# Tuning a nanobody against a transcriptional repressor

The starting design was a 112-residue nanobody, modelled with all three CDR loops against a transcriptional repressor from Erysipelotrichaceae (possibly just one domain of it).

Target: MTYKHSKQRDMIMEFMQSMPGHASAEQIYEGMNQAGLKISLATIYRNLGILSDIQQVRKIPIDGDRFVYDKTSEPHYHFFCEKCHNLYDLEAPFDPEYQNQFTHDQVVGNIHSHEVVVKGVCKDCLDK

Starting nanobody: EVQLVESGGGLVQAGGSLRLSCVASGIIIVFYNLAWYRQPPGNERDWVATISFDRTSYADSVKGRFTVSRDNAKNTLYLQMNSLEPEDTATYYCWDRHNKIWGQGTLVTVSS

Computed backbone of the complex, before any changes:
């Protein structure tokens, strides 16, 4: 899908460089508005969707119907803590060949990327 | 550079109230899970409360008496402490788990 250039999308992408690696659309909305960048939540959702479609950010599903957006486009793996709801970058190296094991599944046409989110309880939450 | 600066501690009689502040710089707090810890004299730091974008959580010993909140415009985390008990006497710290940064602490003394 081809998208027209947008100054609002550029502003969102530029602002995302100042946040930590992942944030929800709502956090990006609050942060941008706090910084005086008056962009509606609807506009932020739309442009984060576009940025994900063109692979400039990564949209990562977490618990429930919630997503976070990772400003880093380079692939890497994540751990989600079900207790504190933090999302962590894993140090395990990304394996671009890992997805090749799925190429023979009947539903698969072309594989463009893969994502791994491991879910559980982080060490800090275990020690409570 | 990320810095957390606590204030609002002091001497208060049992049953009283205090509000602690933690002013953050170098981060935009809406993106971070921040916490309050306390260190009673001669003891380890104990978890008090955590605030994330969409939830708060509390240690059982403070639940119903303490409320954590934030003011995004001031980039400040708060701890409202009500019905204070002498056992609440401690140095209170705010904590940024992502950057592994502690504040300097603010002393709360609750007299009987």
């Amino acid at each position: 899908m081809t998208y027209k250039h947008s100054k609002q999308r550029d502003m969102i992408m530029e602002f995302m460089q100042s946040m930590p690696g992942h944030a929800s659309a709502e956090q990006i909305y609050e942060g941008m508005n706090q910084a005086g960048l008056k962009i509606s939540l609807a506009t932020i959702y739309r442009n984060l969707g576009i940025l994900s479609d063109i692979q400039q950010v990564r949209k990562i599903p977490i618990d429930g119907d919630r997503f976070v957006y990772d400003k880093t486009s380079e692939p890497h793996y994540h751990f989600f803590c079900e207790k504190c709801h933090n999302l962590y970058d894993l140090e395990a190296p990304f394996d671009p060949e890992y997805q090749n094991q799925f190429t023979h599944d009947q539903v698969v046409g072309n594989i463009h990327s893969h994502e791994v989110v491991v879910k559980g309880v982080c060490k800090d939450c275990l020690d409570k | 550079e990320v810095q957390l600066v606590e204030s609002g501690g002091g001497l208060v009689q049992a049953g009283g109230s205090l509000r602690l502040s933690c002013v953050a710089s170098g981060i935009i707090i809406v993106f971070y899970n921040l916490a309050w810890y306390r260190q009673p004299p001669g003891n380890e730091r104990d978890w008090v409360a955590t605030i994330s974008f969409d939830r708060t959580s509390y240690a059982d010993s403070v639940k119903g008496r303490f409320t954590v909140s934030r003011d995004n415009a001031k980039n400040t985390l708060y701890l409202q402490m009500n019905s204070l008990e002498p056992e609440d006497t401690a140095t209170y710290y705010c904590w940024d788990r992502h950057n592994k940064i502690w504040g300097q602490g603010t002393l709360v003394t609750v007299s009987s």

Numbering runs sequentially along each chain, not by an antibody scheme. In CDR1, Phe31 lay among the target's Phe15, Met19, Pro20 and the helix around Gln27. In CDR2, Phe53 rested on that helix, Asp54 paired with target Arg66, and Arg55 met target His85. Arg97 of CDR3 reached target Asp124.

All structures and outcomes here were computed, not measured. Each candidate was built on the best design so far, the incumbent, and compared with it.

## Valine 30 to glutamate, phenylalanine 31 to leucine

Val30 lay against target Glu30 and made a backbone hydrogen bond to Gln27, while Phe31 filled the neighboring patch. The calculation strongly disfavored the pair and could not place the nanobody reliably. Repulsion between glutamates or loss of the ring could be responsible.

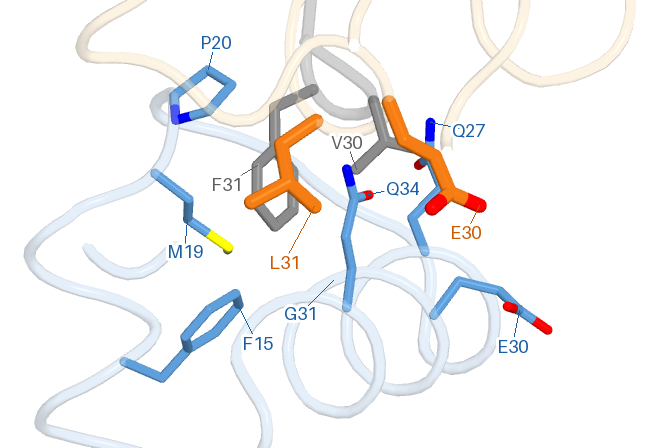
Valine 30 to glutamate and phenylalanine 31 to leucine near target Phe15, Gln27 and Glu30, with old side chains gray, new ones orange and target residues blue. Dashes in these pictures mark polar contacts in a single prediction; some don't hold up in repeat predictions, and the text doesn't count them.

## Histidine 98 to asparagine

His98, in CDR3, only grazed target Pro20. The mutation was predicted to be harmless but no help, so the incumbent stayed. Asn98 brushed target Asn86 instead, apparently trading one marginal contact for another.

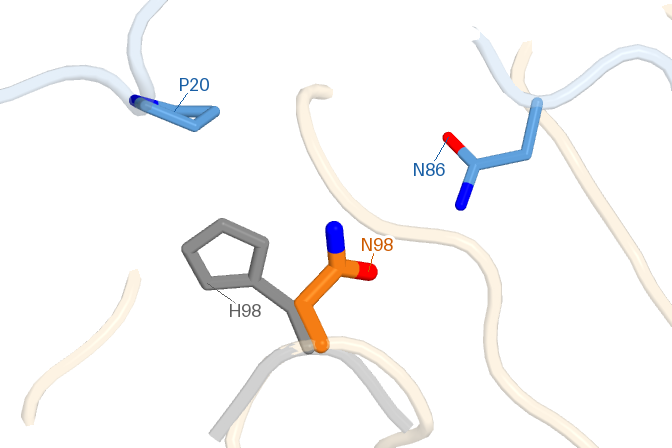
Histidine 98 to asparagine, with target Pro20 and Asn86.

## Phenylalanine 31 to isoleucine

The ring touched the target's Phe15, Met19, Pro20, Ala23, Gln27, Ile28 and Gly31. This candidate was expected to be a weaker binder. Isoleucine lost Ala23, Ile28 and Gly31, and the nanobody shifted, suggesting that a smaller, branched side chain underfilled the patch.

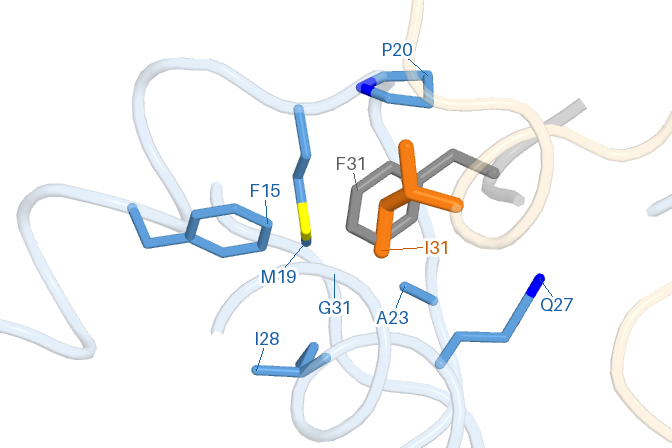
Phenylalanine 31 to isoleucine, with target Phe15, Met19, Ala23, Ile28 and Gly31.

## Phenylalanine 53 to threonine, arginine 55 to asparagine

Phe53 covered target Glu26, Gln27 and Glu30, and Arg55 hydrogen-bonded to His85. The result was a large predicted loss, with no dependable binding arrangement. Shortening both side chains probably removed too much of CDR2's grip.

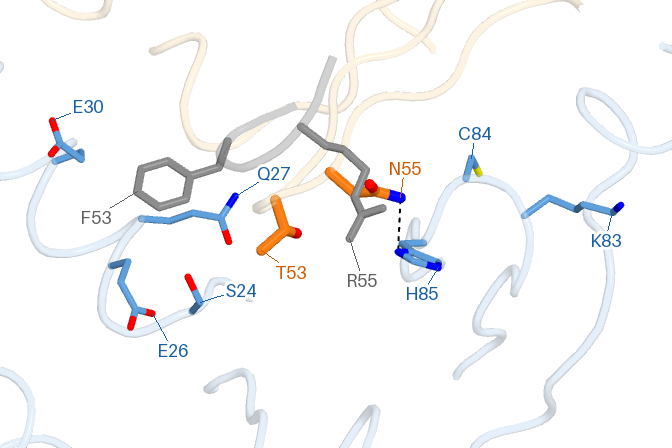
Phenylalanine 53 to threonine and arginine 55 to asparagine, with target Glu26, Gln27, Glu30 and His85.

## Asparagine 33 to threonine, serine 52 to asparagine

Asn33 in CDR1 hydrogen-bonded to target Asn86, while Ser52 in CDR2 had no consistent partner. The calculation favored this candidate, which became the incumbent.

Thr33 kept the hydrogen bond, and Asn52 bonded to the backbone of target Cys84 and His85, plausibly because its amide reached farther than serine's hydroxyl. The nanobody's Lys100 gained a salt bridge to Asp124, while Asp54 lost its own to Arg66.

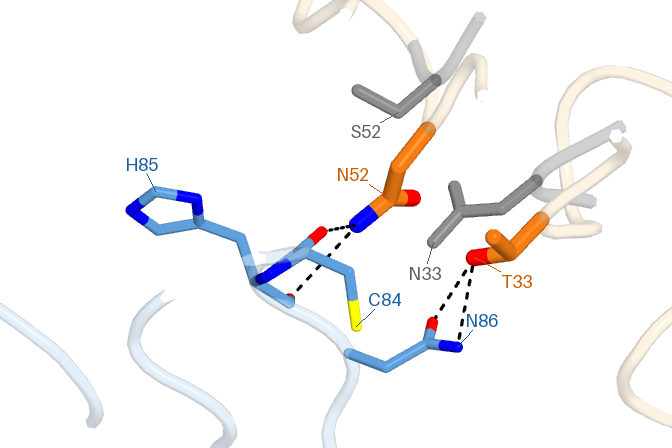
Asparagine 33 to threonine and serine 52 to asparagine, with target Cys84, His85 and Asn86.

## Phenylalanine 31 to tryptophan, threonine 50 to isoleucine

Phe31 still occupied its patch, and Thr50 in CDR2 lightly touched target Lys128. By the model, this candidate was much less likely to bind. Trp31 missed target Ala23 and Ile28, and Ile50 merely skimmed Cys84. The larger ring may have fitted poorly, though Ile50 could share the blame.

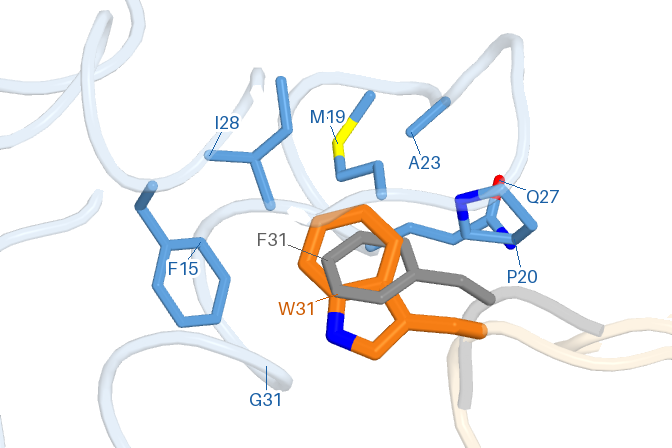
Phenylalanine 31 to tryptophan, with target Phe15, Met19, Ala23 and Ile28.

## Tyrosine 32 to isoleucine

Tyr32, in CDR1, leaned on target Pro20. The prediction hardly moved, and tyrosine was retained. Isoleucine made fainter contact with the proline while the nanobody's Arg97 gained a hydrogen bond to Tyr88, so this ring seemed dispensable.

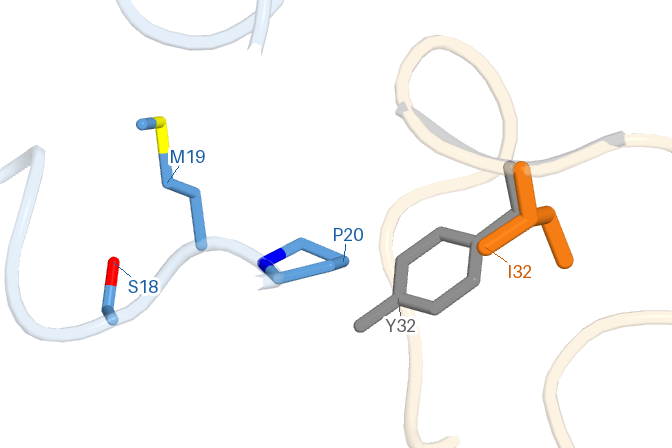
Tyrosine 32 to isoleucine, with target Ser18, Met19 and Pro20.

## Arginine 97 to leucine, histidine 98 to isoleucine

Arg97 touched target Cys84 and formed a salt bridge with Asp124, but sat near the positive Lys128. His98 grazed Pro20. Together the mutations gave a predicted gain, and both were carried forward.

Leu97 lightly touched target Cys84, Tyr88 and Asp124, and Ile98 brushed Asn86. In CDR2, Asp54 regained Arg66 and Arg55 paired with target Asp63. Relief of charge repulsion may have helped, although neither mutation was tested alone.

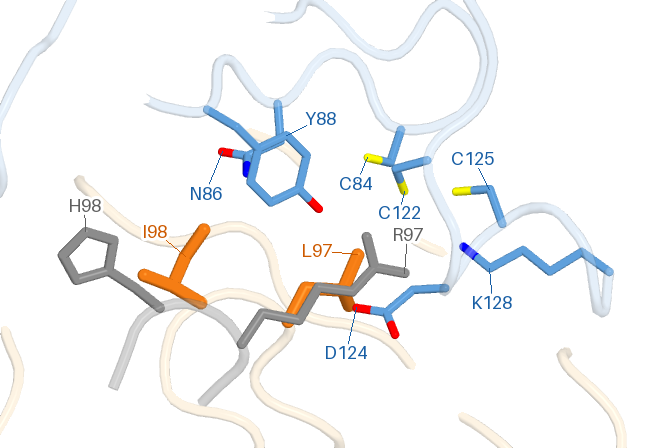
Arginine 97 to leucine and histidine 98 to isoleucine, with target Cys84, Asn86, Asp124 and Lys128.

## Arginine 55 to glycine, leucine 97 to phenylalanine

Arg55 now engaged target Asp63, Arg66 and His85, whereas Leu97 made only light contacts. The pair was predicted to be very harmful. Phe97 settled against Asp124, but Gly55 held nothing steadily, and the nanobody's Asn52 lost His85 while Phe53 and Arg70 lost Glu30. Removing the arginine may have loosened all of CDR2.

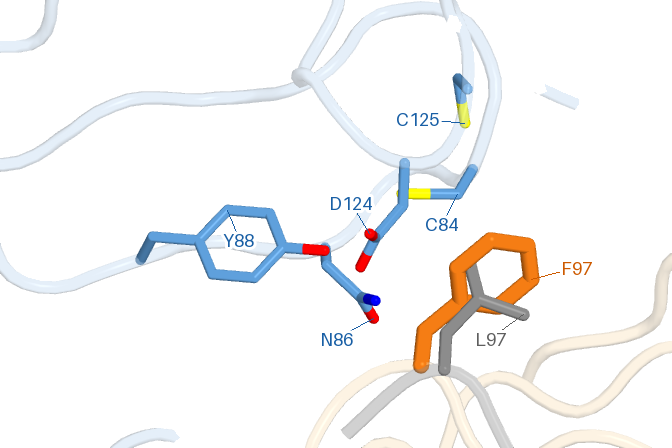
Leucine 97 to phenylalanine, with target Cys84, Tyr88 and Asp124.

## Tyrosine 58 to phenylalanine

Tyr58, in CDR2, had no lasting contact with the target. Removing its hydroxyl was predicted to be helpful, and the candidate took over as incumbent. Phe58 made no steady contact either, so the contacts did not explain the gain.

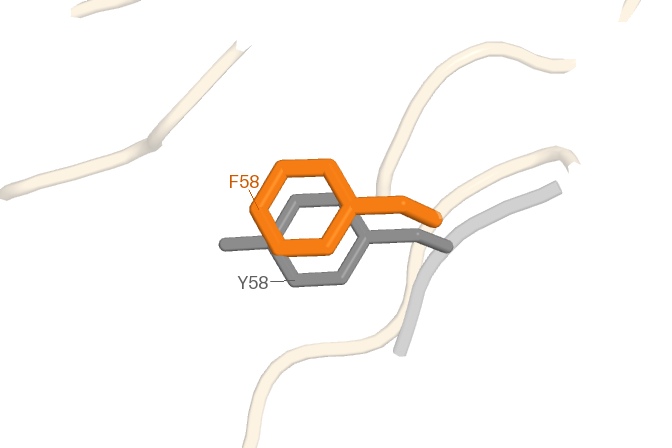
Tyrosine 58 to phenylalanine, with no target residue close enough to be drawn.

## Threonine 33 to asparagine

Thr33 by now only skimmed target Cys84 and Asn86. Restoring the original residue produced a large predicted loss. Asn33 pressed against Asn86 and hydrogen-bonded to it, but the salt bridges from Asp54 to target Arg66 and from Arg70 to target Glu30 disappeared. A closer local contact apparently came at the expense of the wider fit.

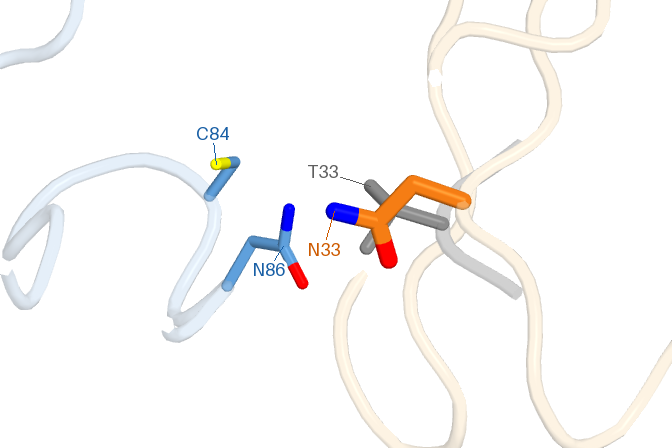
Threonine 33 to asparagine, with target Cys84 and Asn86.

## Asparagine 52 to threonine, lysine 100 to asparagine

Asn52 held the backbone of target Cys84 and His85, and Lys100 in CDR3 paired with Asp124. This candidate was expected to be a far weaker binder, and its placement was uncertain. Shorter, neutral replacements probably could not maintain either link.

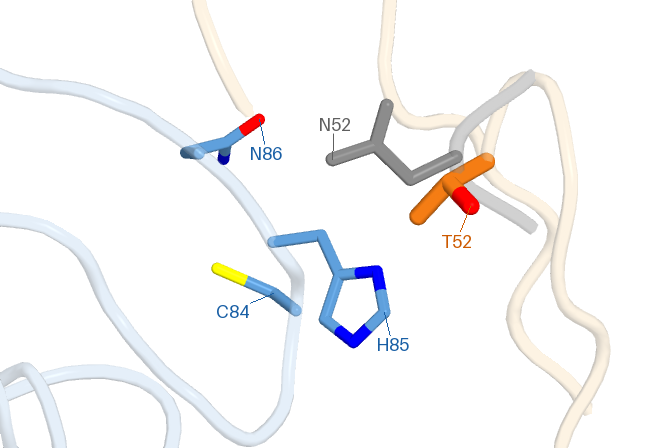
Asparagine 52 to threonine, with target Cys84, His85 and Asn86.

## Phenylalanine 31 to threonine, asparagine 52 to serine

Phe31 supplied broad packing around target Phe15, and Asn52 supplied hydrogen bonds to the Cys84 loop. The calculation heavily disfavored the combination and found no convincing pose. Serine had been workable in the starting design, which casts suspicion on the small, polar Thr31 without isolating it.

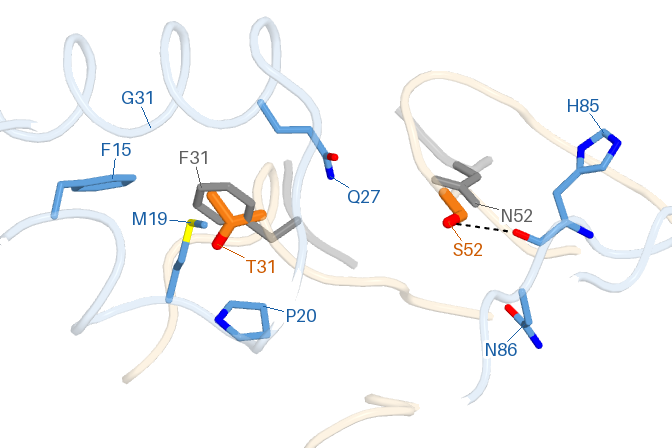
Phenylalanine 31 to threonine and asparagine 52 to serine, with target Phe15, Met19, Gln27 and His85.

## Phenylalanine 53 to leucine, aspartate 54 to tyrosine

Phe53 spanned target Glu26, Gln27 and Glu30, and Asp54 paired with Arg66. The model rated this candidate far less likely to bind. Leu53 fell short of Glu30. Tyr54 hydrogen-bonded to target Ser24 and Gln27 and touched His85, but gave up the salt bridge. Arg55 also lost Asp63 and Asn52 lost His85, so the new bonds seemed a poor trade.

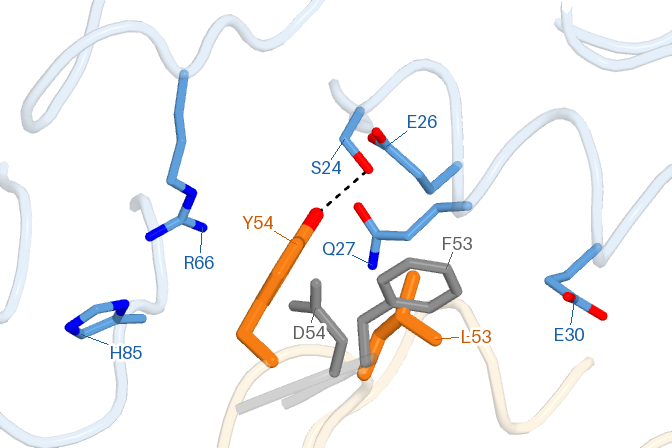
Phenylalanine 53 to leucine and aspartate 54 to tyrosine, with target Ser24, Gln27, Glu30 and Arg66.

## Asparagine 52 to proline

Asn52 bonded to the backbone of target Cys84 and His85. The mutation was predicted to be severely harmful. Proline still lay against both residues but could donate no hydrogen bond, and the framework's Arg70 and Asn72 lost target Glu30. The missing amide likely mattered, and proline may also have distorted the loop.

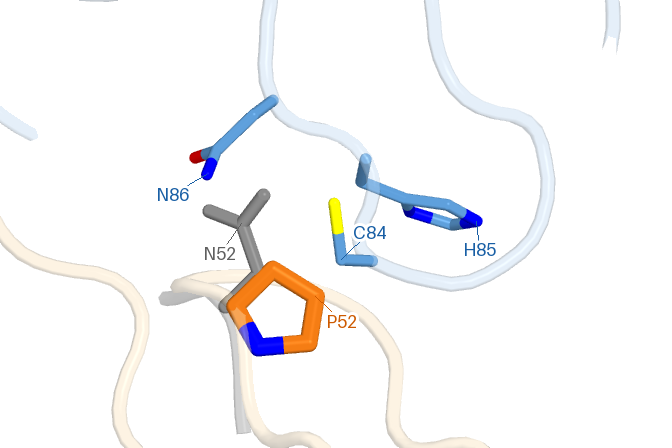
Asparagine 52 to proline, with target Cys84, His85 and Asn86.

## Isoleucine 28 to methionine

The nanobody's Ile28, in CDR1, made only glancing contact with target Phe15 and Gln34. Methionine brought a predicted gain and joined the incumbent. It nestled against Phe15, Gly31 and Gln34, probably because its longer, flexible side chain could reach across the helical surface.

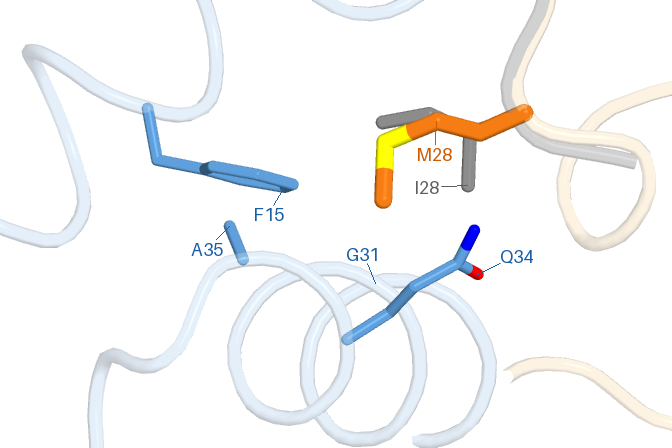
Isoleucine 28 to methionine, with target Phe15, Gly31, Gln34 and Ala35.

## Phenylalanine 53 to leucine, arginine 55 to serine

Phe53 lay along the target helix, while Arg55 linked Asp63, Arg66 and His85. The calculation strongly disfavored this pair. Leu53 again missed target Glu30, and Ser55 kept only a faint touch on His85. As with glycine at 55, Asn52 lost His85 and Arg70 lost Glu30, suggesting that the long side chains supported neighboring contacts.

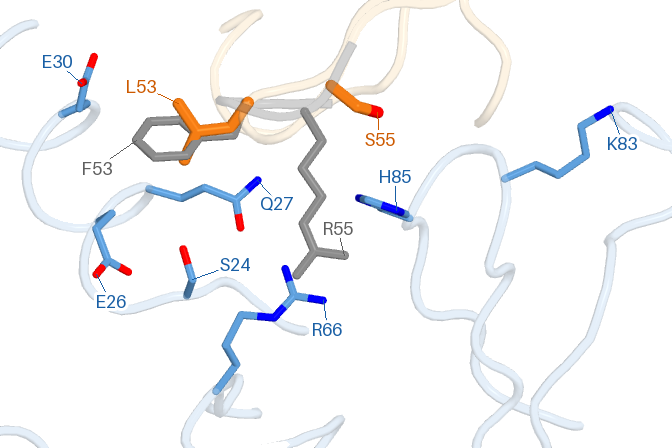
Phenylalanine 53 to leucine and arginine 55 to serine, with target Glu26, Glu30, Arg66 and His85.

## What this target wants

The best design carried Met28, Thr33, Asn52, Phe58, Leu97 and Ile98. It had a confidently modelled interface and was expected to be a much stronger binder than the start.

Final nanobody: EVQLVESGGGLVQAGGSLRLSCVASGIMIVFYTLAWYRQPPGNERDWVATINFDRTSFADSVKGRFTVSRDNAKNTLYLQMNSLEPEDTATYYCWDLINKIWGQGTLVTVSS

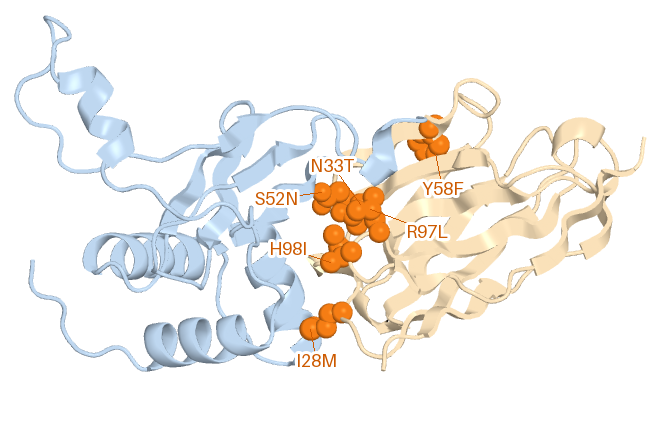
The final complex, with the target pale blue, the nanobody pale orange and side chains that differ from the start as orange spheres.

On the target's helical side, the predictions favor phenylalanine at nanobody position 31, flexible methionine at 28 and a ring at 53 long enough to reach Glu30. Near the target's Cys84 loop, they favor asparagine at 52 for backbone hydrogen bonds and threonine at 33.

The preferred charges are Asp54 facing target Arg66, Arg55 facing Asp63, and Lys100 facing Asp124, with neutral residues at 97 and 98. Support for these, and for Phe53, comes only from paired mutations. Phe58 is favored for unclear reasons, while position 32 looks tolerant.

The predictions argue against resizing Phe31, shortening Phe53 or Arg55, replacing Asn52, and accepting a new hydrogen bond at the cost of established salt bridges.